# Redesigning a minibinder against FabG

The target was FabG, the 3-oxoacyl-[acyl-carrier-protein] reductase from Pseudomonadota.

Target sequence: MKEAGFGRILNMSSRAALGKELRSAYAATKAGLLGMTRVWALELGRFGITANAIGPGPIRTELFERANPPDSPRTQAIIDSIPVKRLGMPDDIAQAAAFFLDARSGFVTGQVLYVCGGMTVGVAGV

Starting binder sequence: MSLDEIVRSLDGELAALLRRVPVEPGDRIERFRVTYDPETGIYTVELVIRRDGERQYYLIIIQN

Here is the predicted structure of the unmutated complex.
Amino acid sequence: MKEAGFGRILNMSSRAALGKELRSAYAATKAGLLGMTRVWALELGRFGITANAIGPGPIRTELFERANPPDSPRTQAIIDSIPVKRLGMPDDIAQAAAFFLDARSGFVTGQVLYVCGGMTVGVAGV
Amino acid sequence: MSLDEIVRSLDGELAALLRRVPVEPGDRIERFRVTYDPETGIYTVELVIRRDGERQYYLIIIQN
């Protein structure tokens, strides 16, 4: 990678694997993403390599729908906790990833983006 | 092996992500490697594309 002159490192959390312990896993993911992303950004930037991270919110996947049926009060409560009032879709995450992977994004490194419909602003309890 | 062929062989979430890698006509996949560490639950996706003789390196790390 260092000899390439161009690189993109993207660190992502899979919420599907963390569905049972959403709050504690979200906090652990946040801390790990910051540490790894910052180290790589500082070490690799001079080689034309950026390192960034995405922390996703609730995403409508098959696994999510099994645990949270679409018509259930539980699913609606989750949606109500999201400022944009909808679940994310896989393409919402992919779009944010595309931004970080783009060759034109070379001044963006060491960053963590929460693609969550605003959920993390409210949950953090500022 | 083309990126399209690799994407077709994968489950939908990873495929959606890999479709967003900026690929241009004439690009060739030099390396595609997926590793999984069962102790950590971490997937590592390494993709190296050759474009006009220069490597484009992508590393995507997915924490389960």

Nothing was measured in the laboratory: all structures and effects on binding are a model's predictions.

## 1. A16L

A16L, in the binder's second helix, was predicted to be advantageous, and this design became the template for further swaps. Alanine had only grazed target A94, whereas leucine reached P90 in the same target helix. The longer nonpolar side chain probably covered hydrophobic surface that a methyl group could not.

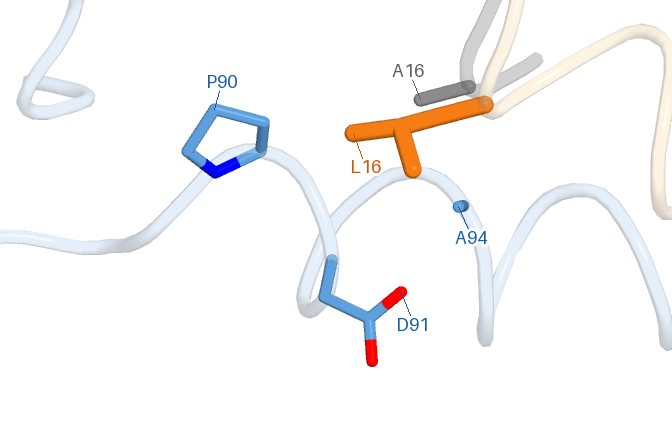
A16L beside target P90, D91 and A94, with the old side chain gray, the new one orange and target residues blue. In every panel, a dashed line is a polar contact in that particular model; the description keeps to bonds found in a majority of the models.

## 2. L17F

L17F, at the next position along the helix, underperformed in silico and was dropped. Leucine had rested against target M12; phenylalanine kept that contact and added I93, A94 and A97. The extra contacts did not explain the decline, although a rigid ring may have fitted less comfortably between the target's strand and helix.

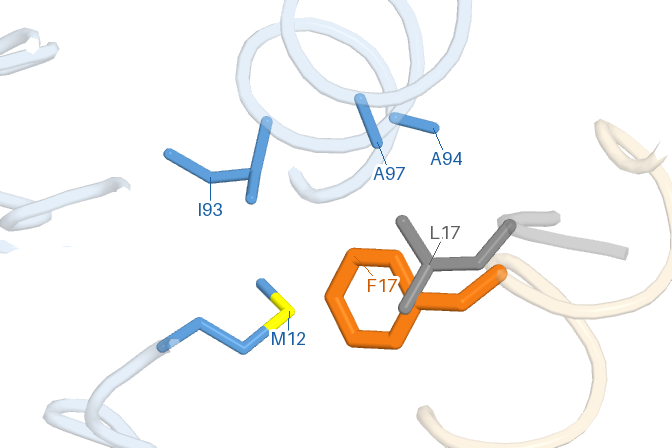
L17F with target M12, I93, A94 and A97.

## 3. L17I/R20L/T40K/Y58W

The combination L17I/R20L/T40K/Y58W was predicted to be severely damaging and was discarded. Isoleucine at 17 almost lost touch with target M12. Leucine at 20 lay against target A94, A97 and A98, but gave up arginine's salt bridge to D91 and hydrogen bond to Q95. In the binder's third strand, W58 kept tyrosine's partners, while loop position 40 stayed off the interface.

The binder also moved on the target, separating its P22 from target L101. No single swap could be blamed.

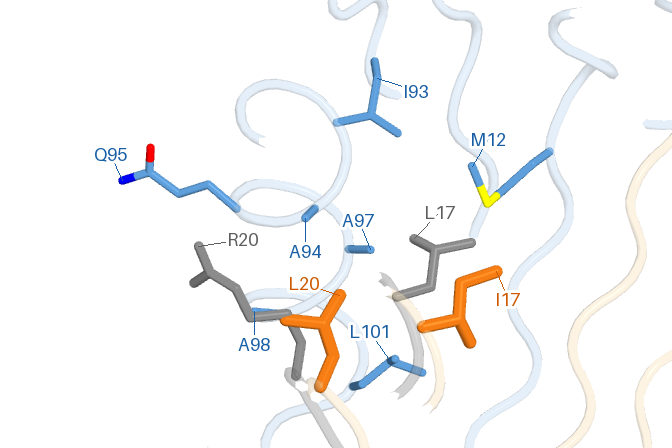
R20L and L17I near target M12, A94, Q95, A97 and A98.

## 4. Y57W/Q63H

Y57W/Q63H was predicted to be tolerated, leaving the template unchanged. Both positions lay in the binder's third strand, which paired with a target strand through backbone hydrogen bonds. Tryptophan added contacts with target G7 and I9, while histidine hydrogen-bonded to N11 and reached L33 and M36. Binder I61, however, lost contact with target N11. The backbone pairing survived and may have mattered more than these side chains.

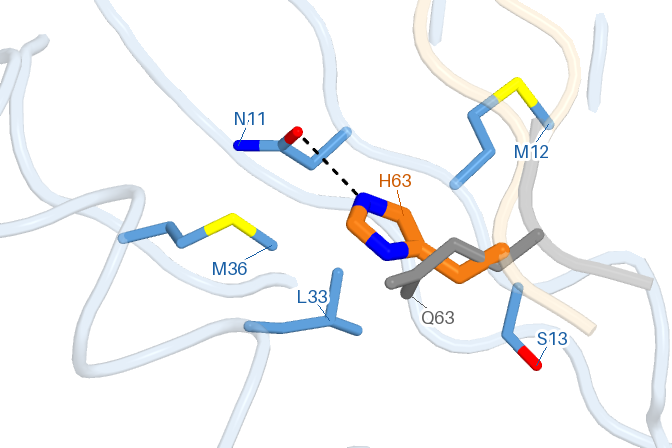
Q63H with target N11, M12, L33 and M36.

## 5. I60W/I61A

With I60W/I61A, the design underperformed the template in silico and was set aside. Tryptophan at 60 reached target L10 and L101, where isoleucine had made only glancing contact with L10 and M12. Alanine at 61 retained the backbone hydrogen bonds but lost target W40. Uncovering that aromatic side chain was a plausible cost, though the bulk of binder W60 could also have contributed.

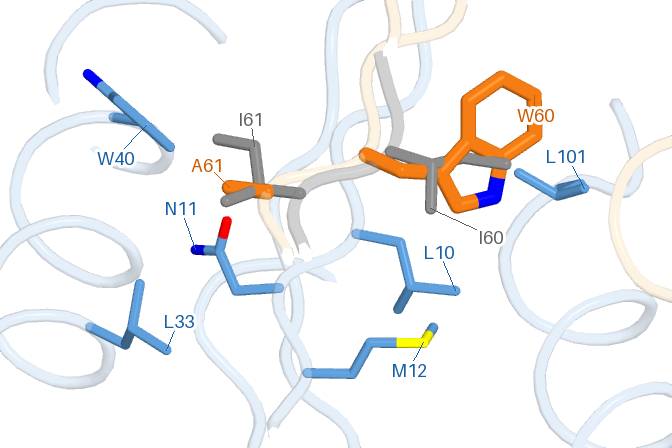
I61A and I60W with target L10, N11, W40 and L101.

## 6. S9T/R20Q

S9T/R20Q outperformed the template in silico and replaced it. Position 9, in the binder's first helix, made no lasting contact before or after. Glutamine at 20 gave up arginine's bonds to target D91 and Q95 and settled against A94, A97 and A98, while binder L16 gained contact with target A94.

The salt bridge was therefore dispensable here. A shorter, neutral side chain may have suited this alanine-rich surface, but its effect was not separated from that of S9T.

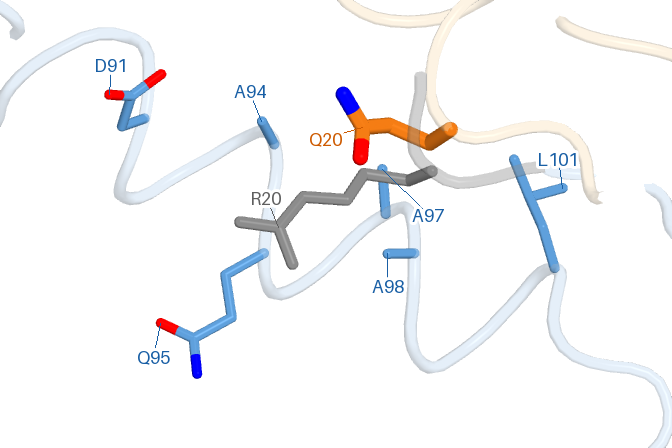
R20Q near target D91, A94, Q95, A97 and A98.

## 7. G12P

G12P was predicted to be neutral and was not adopted at this point. Neither residue engaged the target from this position early in the binder's second helix. Proline restricts the backbone and often fits a helix's first turn, which may explain why it was accommodated.

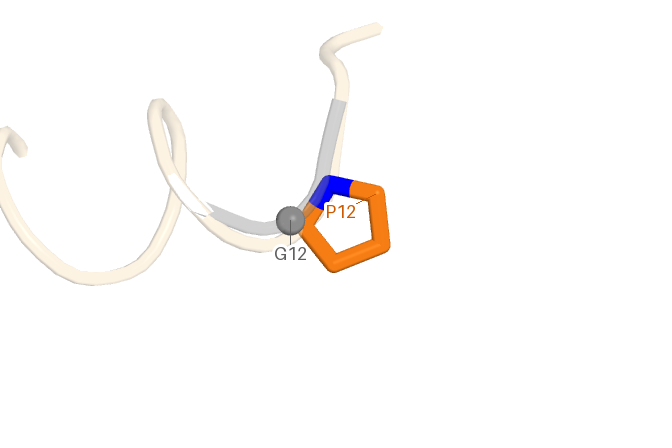
G12P, with no target residue close enough to be drawn.

## 8. M1P/I6L/V34A/Y43Q

Together, M1P/I6L/V34A/Y43Q were predicted to be advantageous and formed the next template. These positions lay at the binder's N terminus and in its first helix, first strand and second strand, all without persistent target contacts.

Elsewhere, binder E13 gained contact with target M12 and a hydrogen bond to S14, and binder L16 reached target I93. The swaps may have adjusted how the fold presented its second helix, though their individual roles were unresolved.

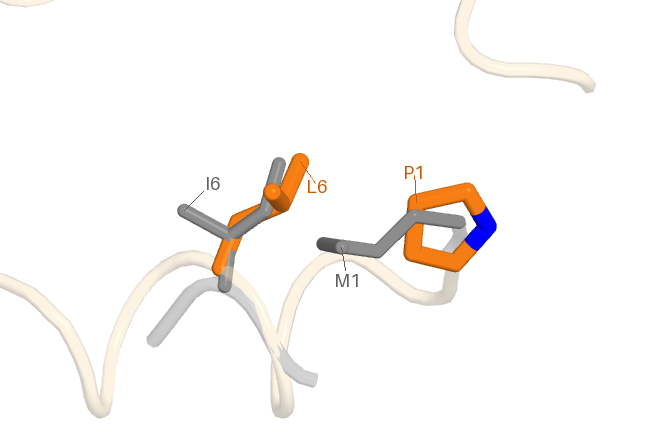
M1P and I6L, with no target residue close enough to be drawn.

## 9. Q20W/Y57F

Q20W/Y57F underperformed by a wide margin in silico, so the template stood. Tryptophan at 20 kept target A94 and A97, left A98 and extended to L10 and M12. Phenylalanine at 57 preserved the backbone bonds to target F6 and R8.

The binder shifted, with its E13 losing target M12 and S14 and its L16 losing target P90. Displacement of the helix by the large indole ring seemed the likelier cause, although neither swap was tried alone.

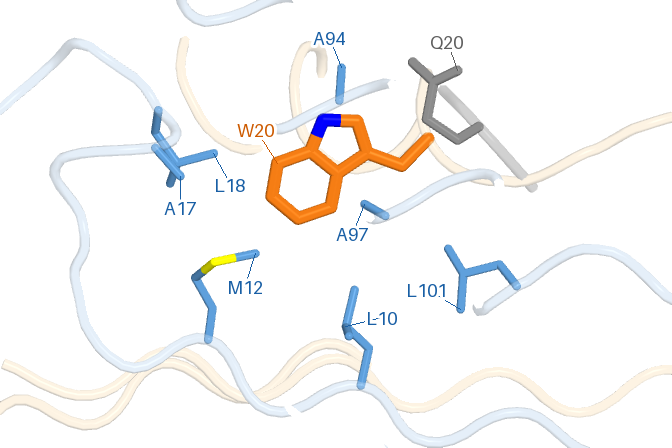
Q20W with target L10, M12, A94 and A97.

## 10. E13Q/E54I

E13Q/E54I was predicted to be tolerated and was not carried forward. Glutamine at 13 stayed against target M12 but lacked glutamate's hydrogen bond to S14, while binder Q63 gained a backbone bond to that serine. Position 54, in the third strand, only brushed target A4 with either side chain. Neither negative charge appeared essential.

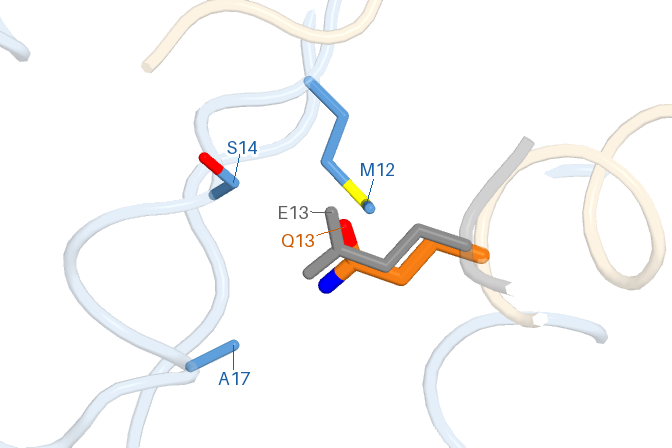
E13Q with target M12, S14 and A17.

## 11. L16E/I62V

In silico, L16E/I62V performed about as well as the template, which was retained. Glutamate at 16 exchanged leucine's contacts with target P90, I93 and A94 for a salt bridge to R15, and binder E13 also paired with that arginine. Valine at 62 touched target S14, as isoleucine had. Charge pairing may have compensated for the lost hydrophobic contact, suggesting two workable roles for position 16.

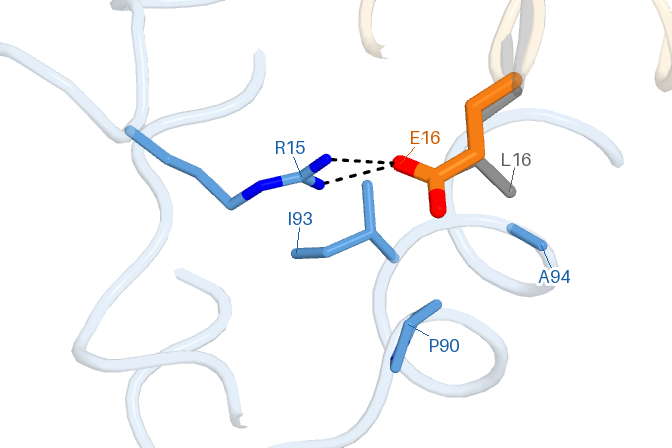
L16E with target R15, P90, I93 and A94.

## 12. L17Y/R55L/I61F/N64V

Predictions marked L17Y/R55L/I61F/N64V as highly damaging, and the design went no further. Tyrosine at 17 kept target M12 but traded L10 for I93. Phenylalanine at 61 added target I9 to its neighbours N11 and W40. Valine at the binder's C terminus lost asparagine's hydrogen bond to target S14, and position 55 remained peripheral.

Binder E13 and L16 also lost target M12 and I93, respectively. A ring at 17 was suspect, given L17F, but the four effects could not be disentangled.

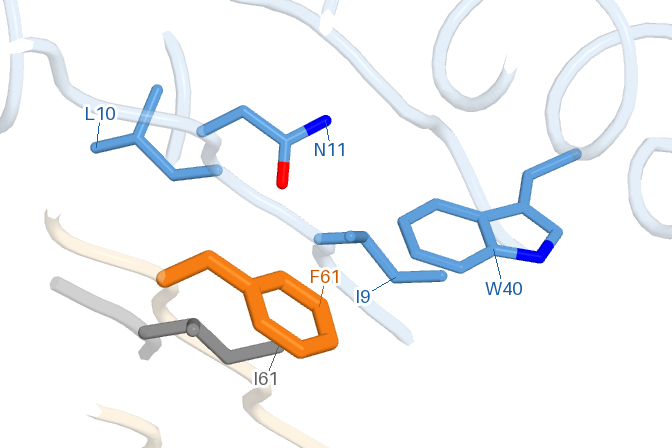
I61F with target I9, L10, N11 and W40.

## 13. Q56E

The single swap Q56E was predicted to make little difference, and glutamine stayed in the template. Both residues lay against target F6 from the binder's third strand. Their similar shapes probably preserved that contact, with no evident benefit from the added charge.

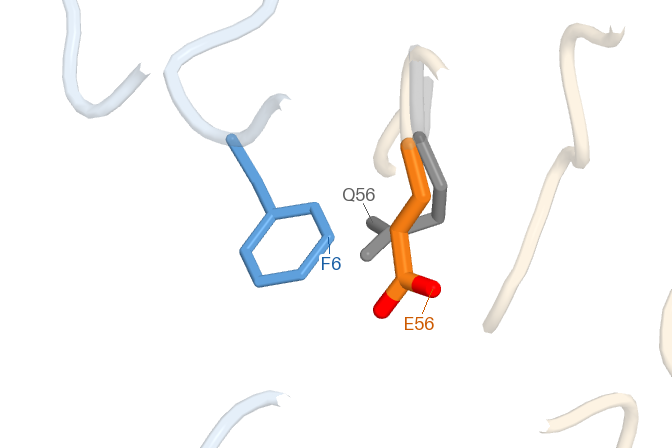
Q56E beside target F6.

## 14. V21L/L59F

V21L/L59F underperformed in silico and was not kept. Leucine at 21, in the loop after the binder's second helix, made fuller contact with target L101. Phenylalanine at 59 retained leucine's contact with target I9 and its backbone bonds to R8 and L10.

The losses appeared in the binder's helix, where E13, L16 and L17 parted from target S14, I93 and L10, respectively. Added bulk at either swapped position may have unsettled it.

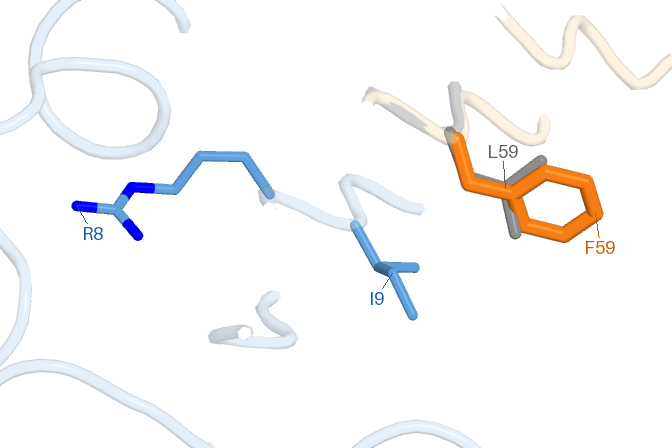
L59F with target R8 and I9.

## 15. V7A/G12P

V7A/G12P was predicted to be advantageous and became the template. Neither position, in the binder's first and second helices respectively, engaged the target, and binder E13 lost its hydrogen bond to target S14, so contacts did not explain the gain.

Alanine favors helices more than valine does and may have steadied the fold. G12P alone had been neutral, but in an earlier template, so V7A could not take sole credit.

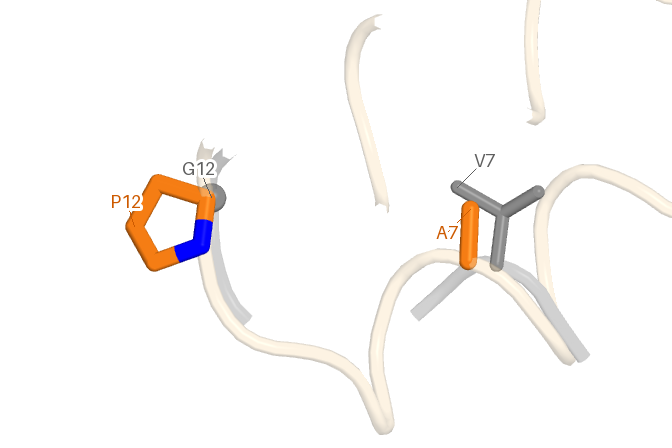
V7A and G12P, with no target residue close enough to be drawn.

## 16. E13L/L16Y/Y58W/I60L

E13L/L16Y/Y58W/I60L heavily underperformed the template in silico and was abandoned. Leucine at 13 added contact with target M12, and both W58 and L60 reached target L101. Tyrosine at 16, however, kept only P90 of leucine's three target partners, and binder L17 lost target L10. Poorer seating of the helix may have outweighed the new hydrophobic contacts, though no swap was isolated.

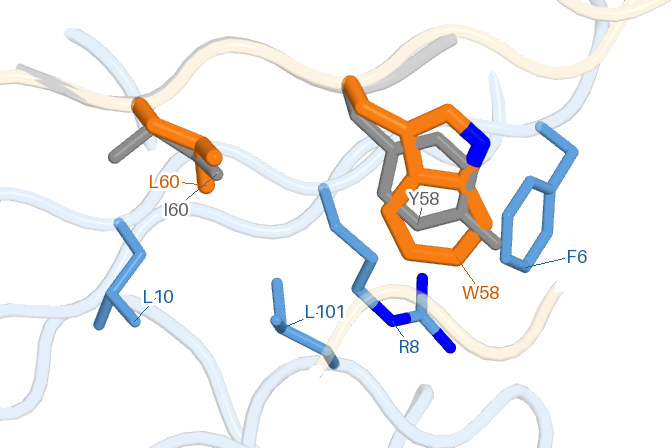
Y58W and I60L with target F6, R8, L10 and L101.

## What FabG wants from a binder

The best design came from V7A/G12P and also carried A16L, S9T/R20Q and M1P/I6L/V34A/Y43Q. It far outperformed the starting binder in silico, with a confidently predicted interface.

Final binder sequence: PSLDELARTLDPELALLLRQVPVEPGDRIERFRATYDPETGIQTVELVIRRDGERQYYLIIIQN

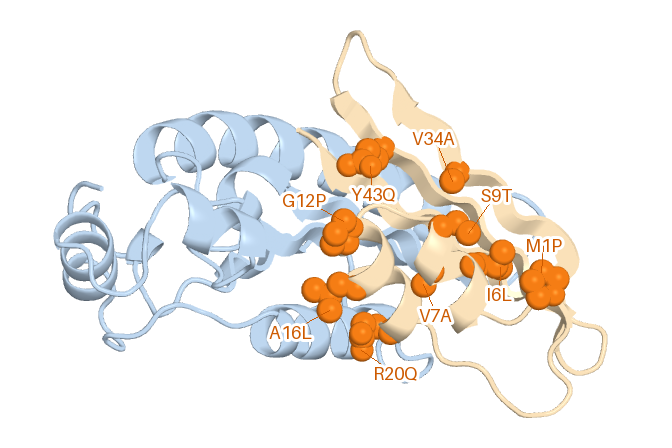
The final complex, with the target pale blue, the binder pale orange and side chains that differ from the start as orange spheres.

The predictions favored a strand paired with the target's own, with binder Y57, L59, I61 and Q63 forming backbone hydrogen bonds along target F6 to S14. Medium-sized aliphatic side chains suited binder 59 and 61, covering target I9 and W40, while binder Y58 lay against target F6 and R8. Binder positions 56, 57, 62 and 63 accepted some variation.

Beside this strand, the predictions favored moderate side chains on the binder's second helix: leucine at 17 against target L10 and M12, glutamine at 20 over target A94, A97 and A98, and leucine at 16 against target P90, I93 and A94. Glutamate at 16, paired with target R15, was a comparable alternative. Binder P22 covered target L101 from the following loop.

The predictions argued against aromatic rings at binder 16, 17 and 20, although only L17F was tested alone. Designs that enlarged binder 21 and 59 together, or combined a large residue at 60 with a small one at 61, also fared worse. Extra contacts were an unreliable guide, and swaps away from the interface deserved attention, since they were the only changes in two of the improved designs.